Nanobody variants against PTS lactose/cellobiose transporter subunit IIA

The target is PTS lactose/cellobiose transporter subunit IIA from Gemella.

Target sequence: MIKITSMRLIAYAGEAKSKYITAINKAKESQYEEAEKLCLEGDSSFSLAHKVHQKLLTRTANGEELDMDLLLIHAEDQLMSTELFRTLSREFIDLYKRI

Starting nanobody, numbered sequentially along the chain: QVQLQESGGGLVQAGGSLRLSCAASGRTFSIRYMGWFRQAPGTEREFVAAISWNGFLTYYADSVKGRFTISIDKAKNTVYLQMNSLKPEDTAVYYCAAFQNASSKVNSFYWGQGTQVTVSS

The predicted pose of the binder on its target:
């Protein structure tokens, strides 16, 4: 159960991160509309990861025992790095539009 | 261990605002998340909001999304819950919680003693 949840978190966060990174590359090529579309697609994937993680936190708070493992810790770290890329992709798109 | 102290509860009219605070002390270096839960008489304790210790991730129950904002001041080891547009249904004891996940113990949740929020119509 927890390993499947962790793998799902990693997959959703990774998909979002890939979209954000690709968006930056499209902006570098002056394809700003495609870059913005990719950011929105990234947001969809990231929303799924966020919802899965929120349910896990709620289950733990309600007394469910949760064996922590390195995969879950890695999944949480991926969520945090993906949030950073969500922010940076928008900043880079804005930057490439001005230079 | 971690000790949590809530403050900021009270009586407020519907549509009003309150700001809850929760100061963490003790072994805070291993906290991964802090959050708020609430319990009204005759109900189960329910999740309200949580924030990651670095501030990057925030979570809200559907019932409070758009009205409540969770935030953290890492310099003070304090988490805040800004509660706007309060409704009588928000009446409950609000508990601060801290979650640690780098321990050999399975459940590493620490709880405050709670602060009463009462929203009158």
């Amino acid at each position: 159960m927890i390993k499947i949840t962790s793998m799902r978190l990693i997959a959703y966060a990774g998909e979002a991160k890939s979209k954000y990174i690709t968006a930056i590359n499209k902006a570098k090529e002056s394809q700003y509309e495609e870059a913005e579309k990719l950011c929105l697609e990234g947001d969809s994937s990231f929303s799924l990861a966020h919802k899965v993680h929120q349910k896990l936190l709620t289950r733990t708070a309600n007394g469910e025992e949760l064996d922590m493992d390195l995969l879950l810790i890695h999944a949480e770290d991926q969520l945090m790095s993906t949030e950073l890329f969500r922010t940076l992709s928008r900043e880079f798109i804005d930057l490439y539009k001005r230079i | 261990q971690v000790q949590l102290q809530e403050s900021g509860g009270g009586l407020v009219q519907a549509g009003g605002s309150l700001r809850l605070s929760c100061a963490a002390s003790g072994r805070t270096f291993s906290i991964r998340y802090m959050g708020w839960f609430r319990q009204a008489p005759g109900t189960e304790r329910e999740f309200v909001a949580a924030i990651s210790w670095n501030g990057f991730l925030t979570y809200y129950a559907d019932s409070v999304k758009g009205r409540f904002t969770i935030s953290i001041d890492k310099a003070k080891n304090t988490v805040y819950l800004q509660m706007n547009s309060l409704k009588p249904e928000d009446t409950a004891v609000y508990y601060c919680a801290a979650f640690q996940n780098a321990s050999s113990k399975v459940n590493s949740f620490y709880w405050g003693q709670g602060t009463q929020v009462t929203v009158s119509s």

All structures and outcomes here are computed, and none rests on a binding measurement.

1. F56S/L57G, in CDR2, leaves predicted affinity about level with the start. Two hydrophobic side chains give way to a small polar one and to glycine. Neither design settles into a reliable pose, so there are no contacts to compare. The start remains the incumbent.

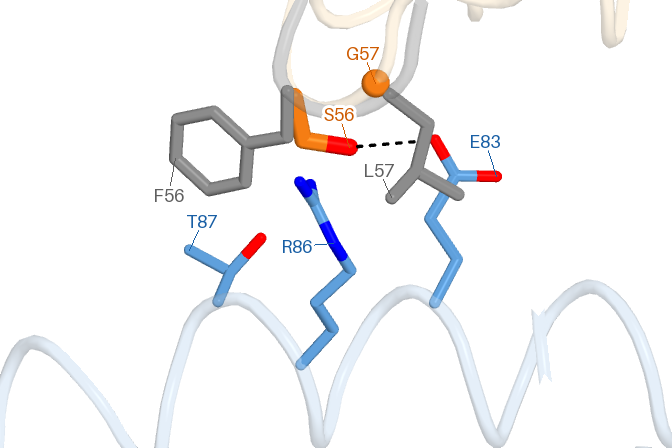
Binder F56S/L57G near target E83, R86 and T87, with the old binder overlaid on the new pose, old side chains gray, new ones orange and target residues blue. Only one of the repeated predictions is pictured each time, with dashes for its possible hydrogen bonds; the text follows the consensus of the predictions, so the two can differ.

2. With R32E/V106I, predicted affinity falls. The variant reverses a charge in CDR1 and enlarges a branched side chain in CDR3. Its placement on the target stays uncertain, leaving the loss unexplained, and both mutations are dropped.

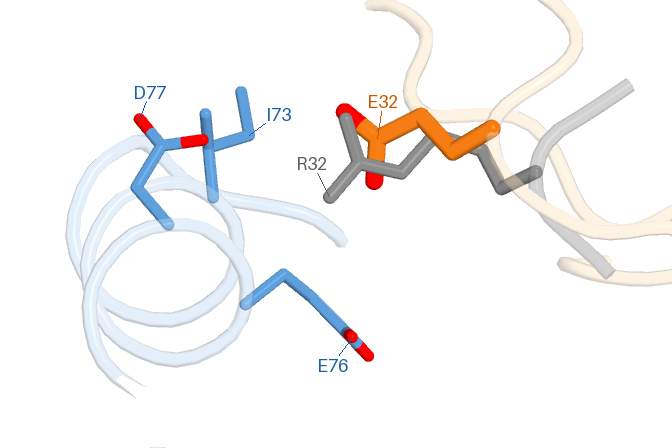
Binder R32E with target I73, E76 and D77.

3. N101W/N107A, in CDR3, is predicted to stabilize the complex. A well-defined pose appears: W101 rests against target M68 and I73, while A107 touches M68 and forms a backbone-to-backbone hydrogen bond with target L66. Replacing two polar amides with nonpolar groups plausibly suits this hydrophobic patch, though their contributions cannot be separated. This variant becomes the incumbent.

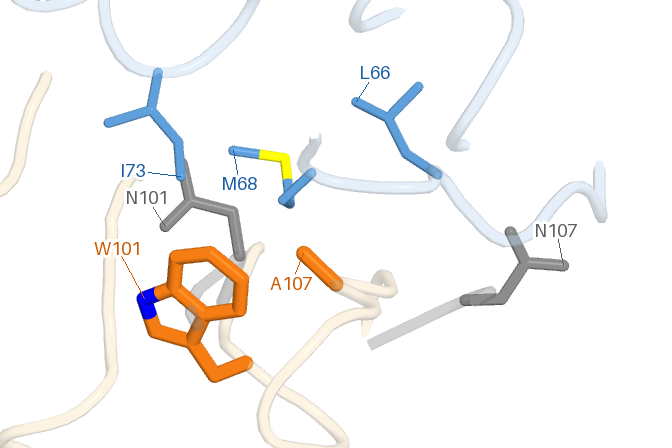
Binder N101W/N107A with target L66, M68 and I73, the old binder overlaid on the new pose.

4. Predicted affinity falls sharply with F56D/L57V in CDR2. In the incumbent, binder F56 lies against target E83, and binder L57 covers target L79, M80 and E83. The variant has no dependable pose. Aspartate may be repelled by E83, and valine may be too short to cover the helical surface. Neither is kept.

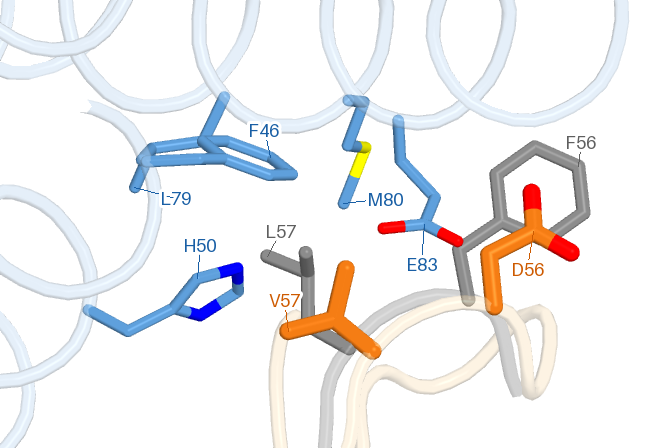
Binder F56D/L57V with target F46, H50, L79, M80 and E83.

5. K105V/A107I, in CDR3, is predicted to destabilize the complex greatly. Binder K105 and A107 had paired their backbones with target M68 and L66, respectively, and now the pose is unresolved. Branching close to the backbone could disturb that pairing, but either mutation might be responsible. The incumbent stands.

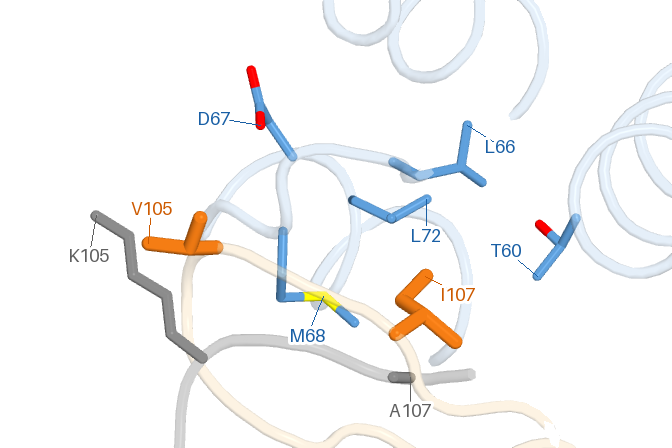
Binder K105V/A107I with target T60, L66, D67, M68 and L72.

6. F99L, in CDR3, brings a large rise in predicted affinity. The phenylalanine pressed against target L57, T60, L66 and M68, whereas leucine only grazes L57, T60 and L66. Reduced contact does not itself explain the gain. Perhaps the ring crowds the interface and leucine lets its neighbors settle. F99L joins the incumbent.

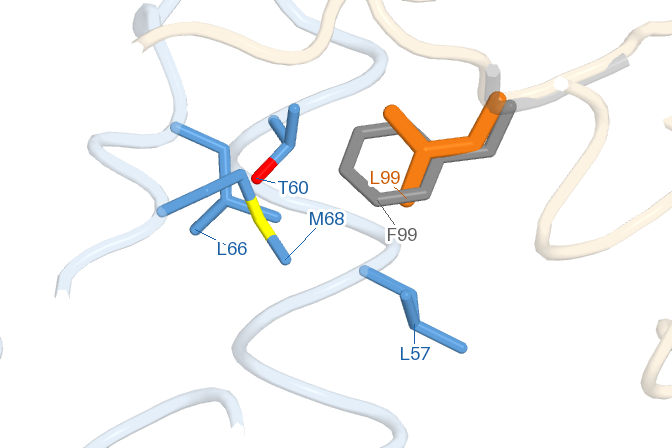
Binder F99L with target L57, T60, L66 and M68.

7. Y59Q, in CDR2, is predicted to destabilize the complex. Tyrosine lay across target H50, H53, Q54 and L57 and hydrogen-bonded to H53. Glutamine bonds to both histidines but misses target L57, and binder Y33 loses both its packing on that leucine and its hydrogen bond to target E76. A new salt bridge from binder D62 to target K51 is among gains that fail to compensate. The ring seems to matter more than added polar contacts, and Y59 stays.

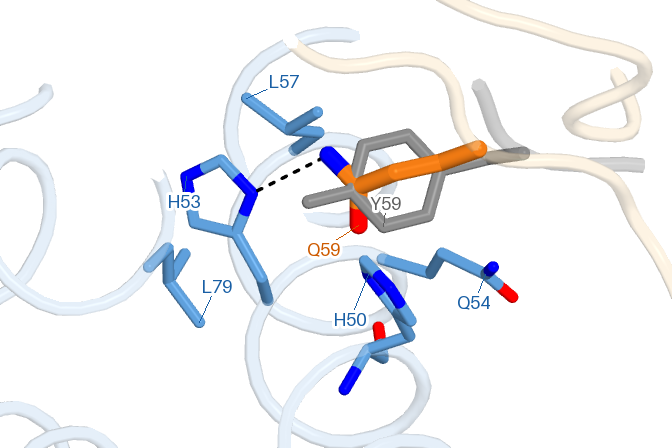
Binder Y59Q with target H50, H53, Q54, L57 and L79.

8. For W101F/A107I, in CDR3, predicted affinity falls steeply. F101 keeps target M68 but trades hydrophobic I73 for acidic E76. I107 touches target L66 and M68 without alanine's backbone hydrogen bond, and binder R32 and V106 lose their contacts with target M68 and E65, respectively. A107I has now appeared in two large losses, which suggests that bulk fits poorly here, although it is not tested alone. The variant is discarded.

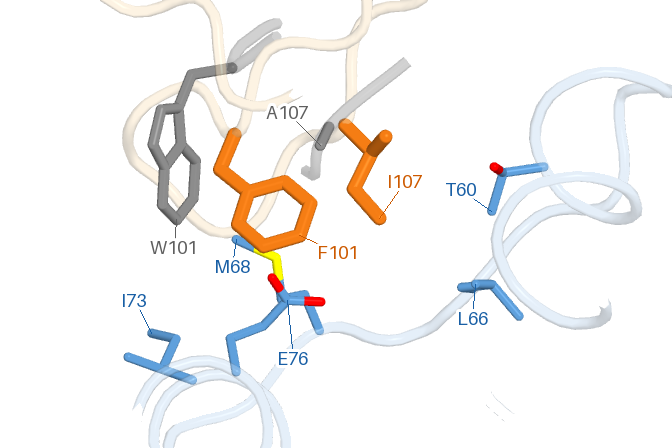
Binder W101F/A107I with target T60, L66, M68, I73 and E76.

9. V106P, in CDR3, is predicted to destabilize the complex severely. Proline touches target E65 just as valine did, but neighboring K105 loses its backbone bond to target M68. Binder W101 moves from target I73 to L66 and E76, and binder R32 leaves M68. Proline's constrained backbone probably bends the loop out of alignment. The incumbent is retained.

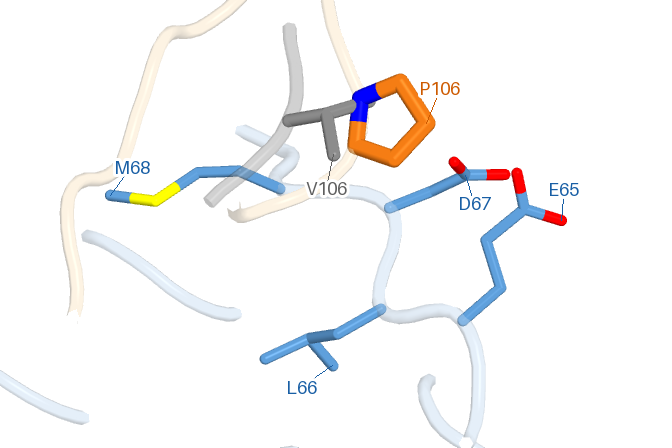
Binder V106P with target E65, L66, D67 and M68.

10. Predicted affinity falls a long way with Y33W/L99H, in CDR1 and CDR3. W33 keeps target H53 and L57 and reaches M80, but gives up tyrosine's packing and hydrogen bond with E76. H99 merely brushes target L57. Binder R32 exchanges target M68 for a salt bridge with D77. Losing the hydroxyl and putting a polar ring near leucines could both be costly, and neither mutation carries forward.

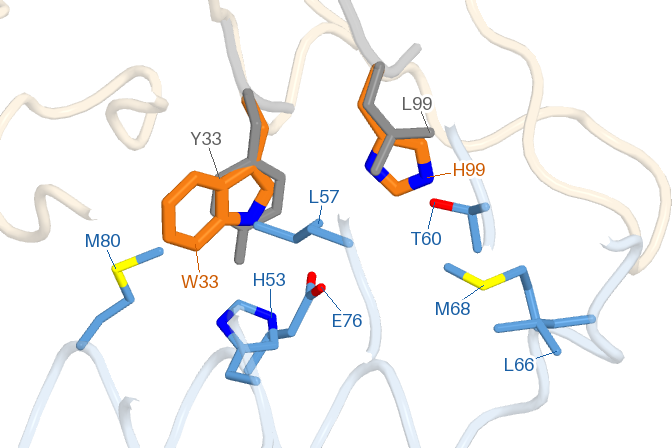
Binder Y33W/L99H with target H53, L57, T60, L66, M68, E76 and M80.

11. N54I/Y59T, in CDR2, is predicted to destabilize the complex substantially. Position 54 only skims target M80 with either side chain. T59 touches target H50 and hydrogen-bonds to Q54, but loses H53 and L57. As with Y59Q, binder Y33 loses its packing on target L57 and its bond to E76, hinting that the two tyrosines support each other. A contribution from N54I cannot be excluded. The incumbent is unchanged.

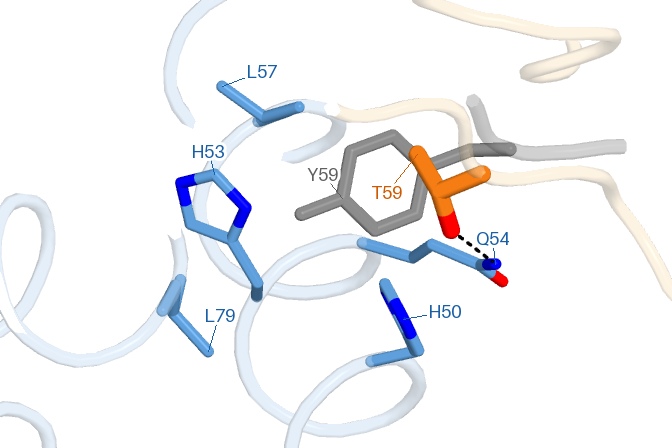
Binder Y59T with target H50, H53, Q54, L57 and L79.

12. With F56D alone, predicted affinity falls. In the current incumbent this CDR2 phenylalanine sits against target M80, while aspartate makes only a glancing contact with target E83. Giving up nonpolar packing and placing an acid near another acid are the likely costs. The mutation is set aside.

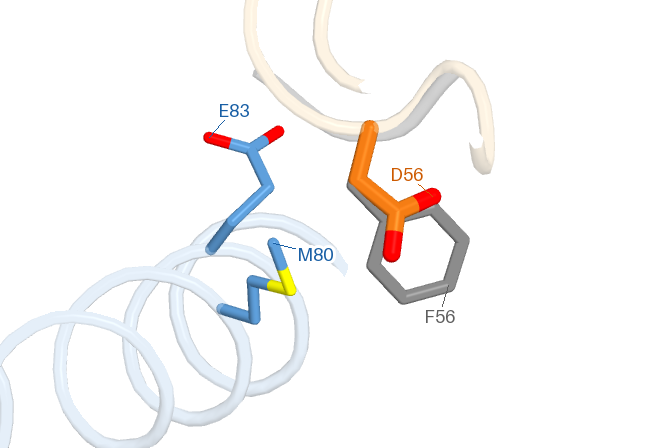
Binder F56D with target M80 and E83.

13. V106Y/F109Y, in CDR3, is predicted to stabilize the complex. Y106 keeps valine's contact with target E65 and extends to D67. Y109 retains packing on target T60 and A61 and adds a hydrogen bond to the backbone of target L57, presumably through its new hydroxyl. In the framework, F47 gains contact with target T58, and the Y60 backbone bonds to target Q54. Either tyrosine may drive the gain, and both enter the incumbent.

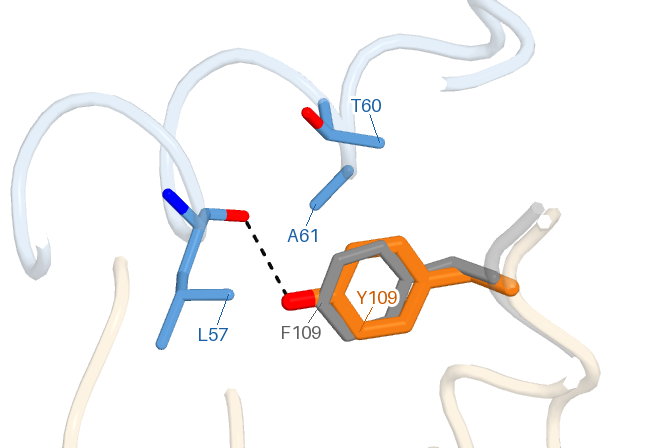
Binder F109Y with target L57, T60 and A61.

14. L99V, in CDR3, produces a large fall in predicted affinity. Leucine's light contacts with target L57, T60 and L66 disappear, as valine holds no persistent contact. Binder R32, R45 and F47 also lose interactions, despite gains at Y106 and Y109. Taken with F99L, this suggests a narrow size preference, with phenylalanine too large and valine too short or branched too near the backbone. L99 remains.

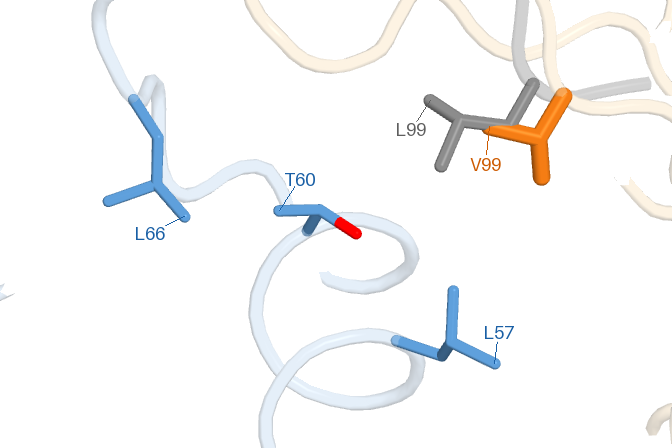
Binder L99V with target L57, T60 and L66.

15. Y33K/Y59I, in CDR1 and CDR2, is predicted to destabilize the complex strongly. K33 forms a salt bridge with target E76 and a hydrogen bond with H53, but no longer covers target L57. Of tyrosine's former partners, I59 retains only target H50. The pose shifts, and binder L57 leaves target M80. Charge pairing apparently cannot replace the two aromatic surfaces, so the incumbent keeps both tyrosines.

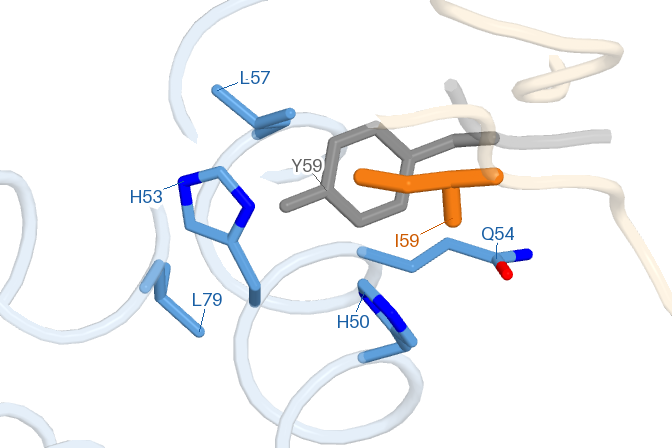
Binder Y59I with target H50, H53, Q54, L57 and L79.

16. Predicted affinity rises with F56I/Q100R, in CDR2 and CDR3. I56 preserves phenylalanine's packing on target M80 and also contacts E83, while position 100 has no lasting target contact before or after. Isoleucine's fit is the visible change, but an indirect or electrostatic effect of arginine remains possible. Both mutations are kept.

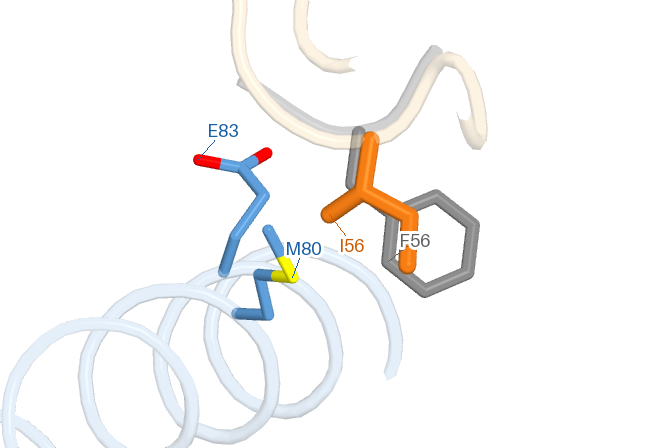
Binder F56I with target M80 and E83.

The best design overall carries F56I/F99L/Q100R/N101W/V106Y/N107A/F109Y. It has a confidently modelled interface and far higher predicted affinity than the start.

Final sequence: QVQLQESGGGLVQAGGSLRLSCAASGRTFSIRYMGWFRQAPGTEREFVAAISWNGILTYYADSVKGRFTISIDKAKNTVYLQMNSLKPEDTAVYYCAALRWASSKYASYYWGQGTQVTVSS

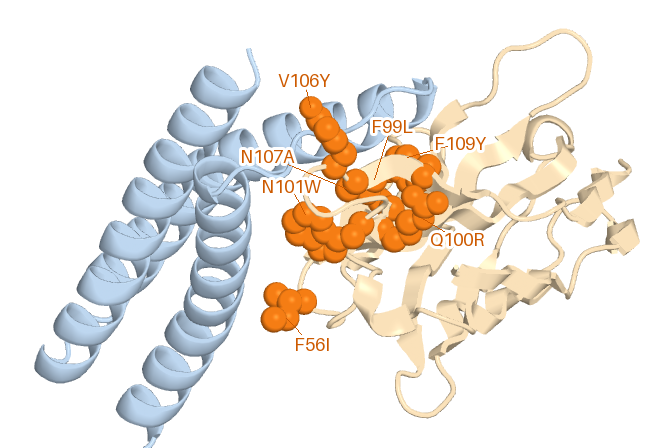
The final complex, with the target pale blue, the binder pale orange and side chains that differ from the start as orange spheres.

The predictions favor a binder that covers the target's helical face while pairing backbones with its loop at L66 and M68. In CDR3, K105 and A107 supply that pairing, with a small side chain apparently preferred at 107. W101 provides a large hydrophobic surface for target M68 and I73, and position 99 does best with medium-sized leucine. Tyrosines suit 106, beside target E65 and D67, and 109, beside target L57, T60 and A61.

On the helices, the predictions favor binder Y33 and Y59, whose rings share target H53 and L57 and which hydrogen-bond to E76 and H53, respectively. Binder R32 adds a salt bridge to E76. Aliphatic side chains at binder 56 and 57 cover the surface around target M80 and E83.

The predictions argue against aspartate at binder 56, glutamine at 59, proline at 106, and valine or phenylalanine at 99. Less directly, because these mutations come only in pairs, they disfavor isoleucine at 107, replacing Y33 and shrinking W101. New polar contacts do not appear to repay the loss of aromatic packing or backbone pairing.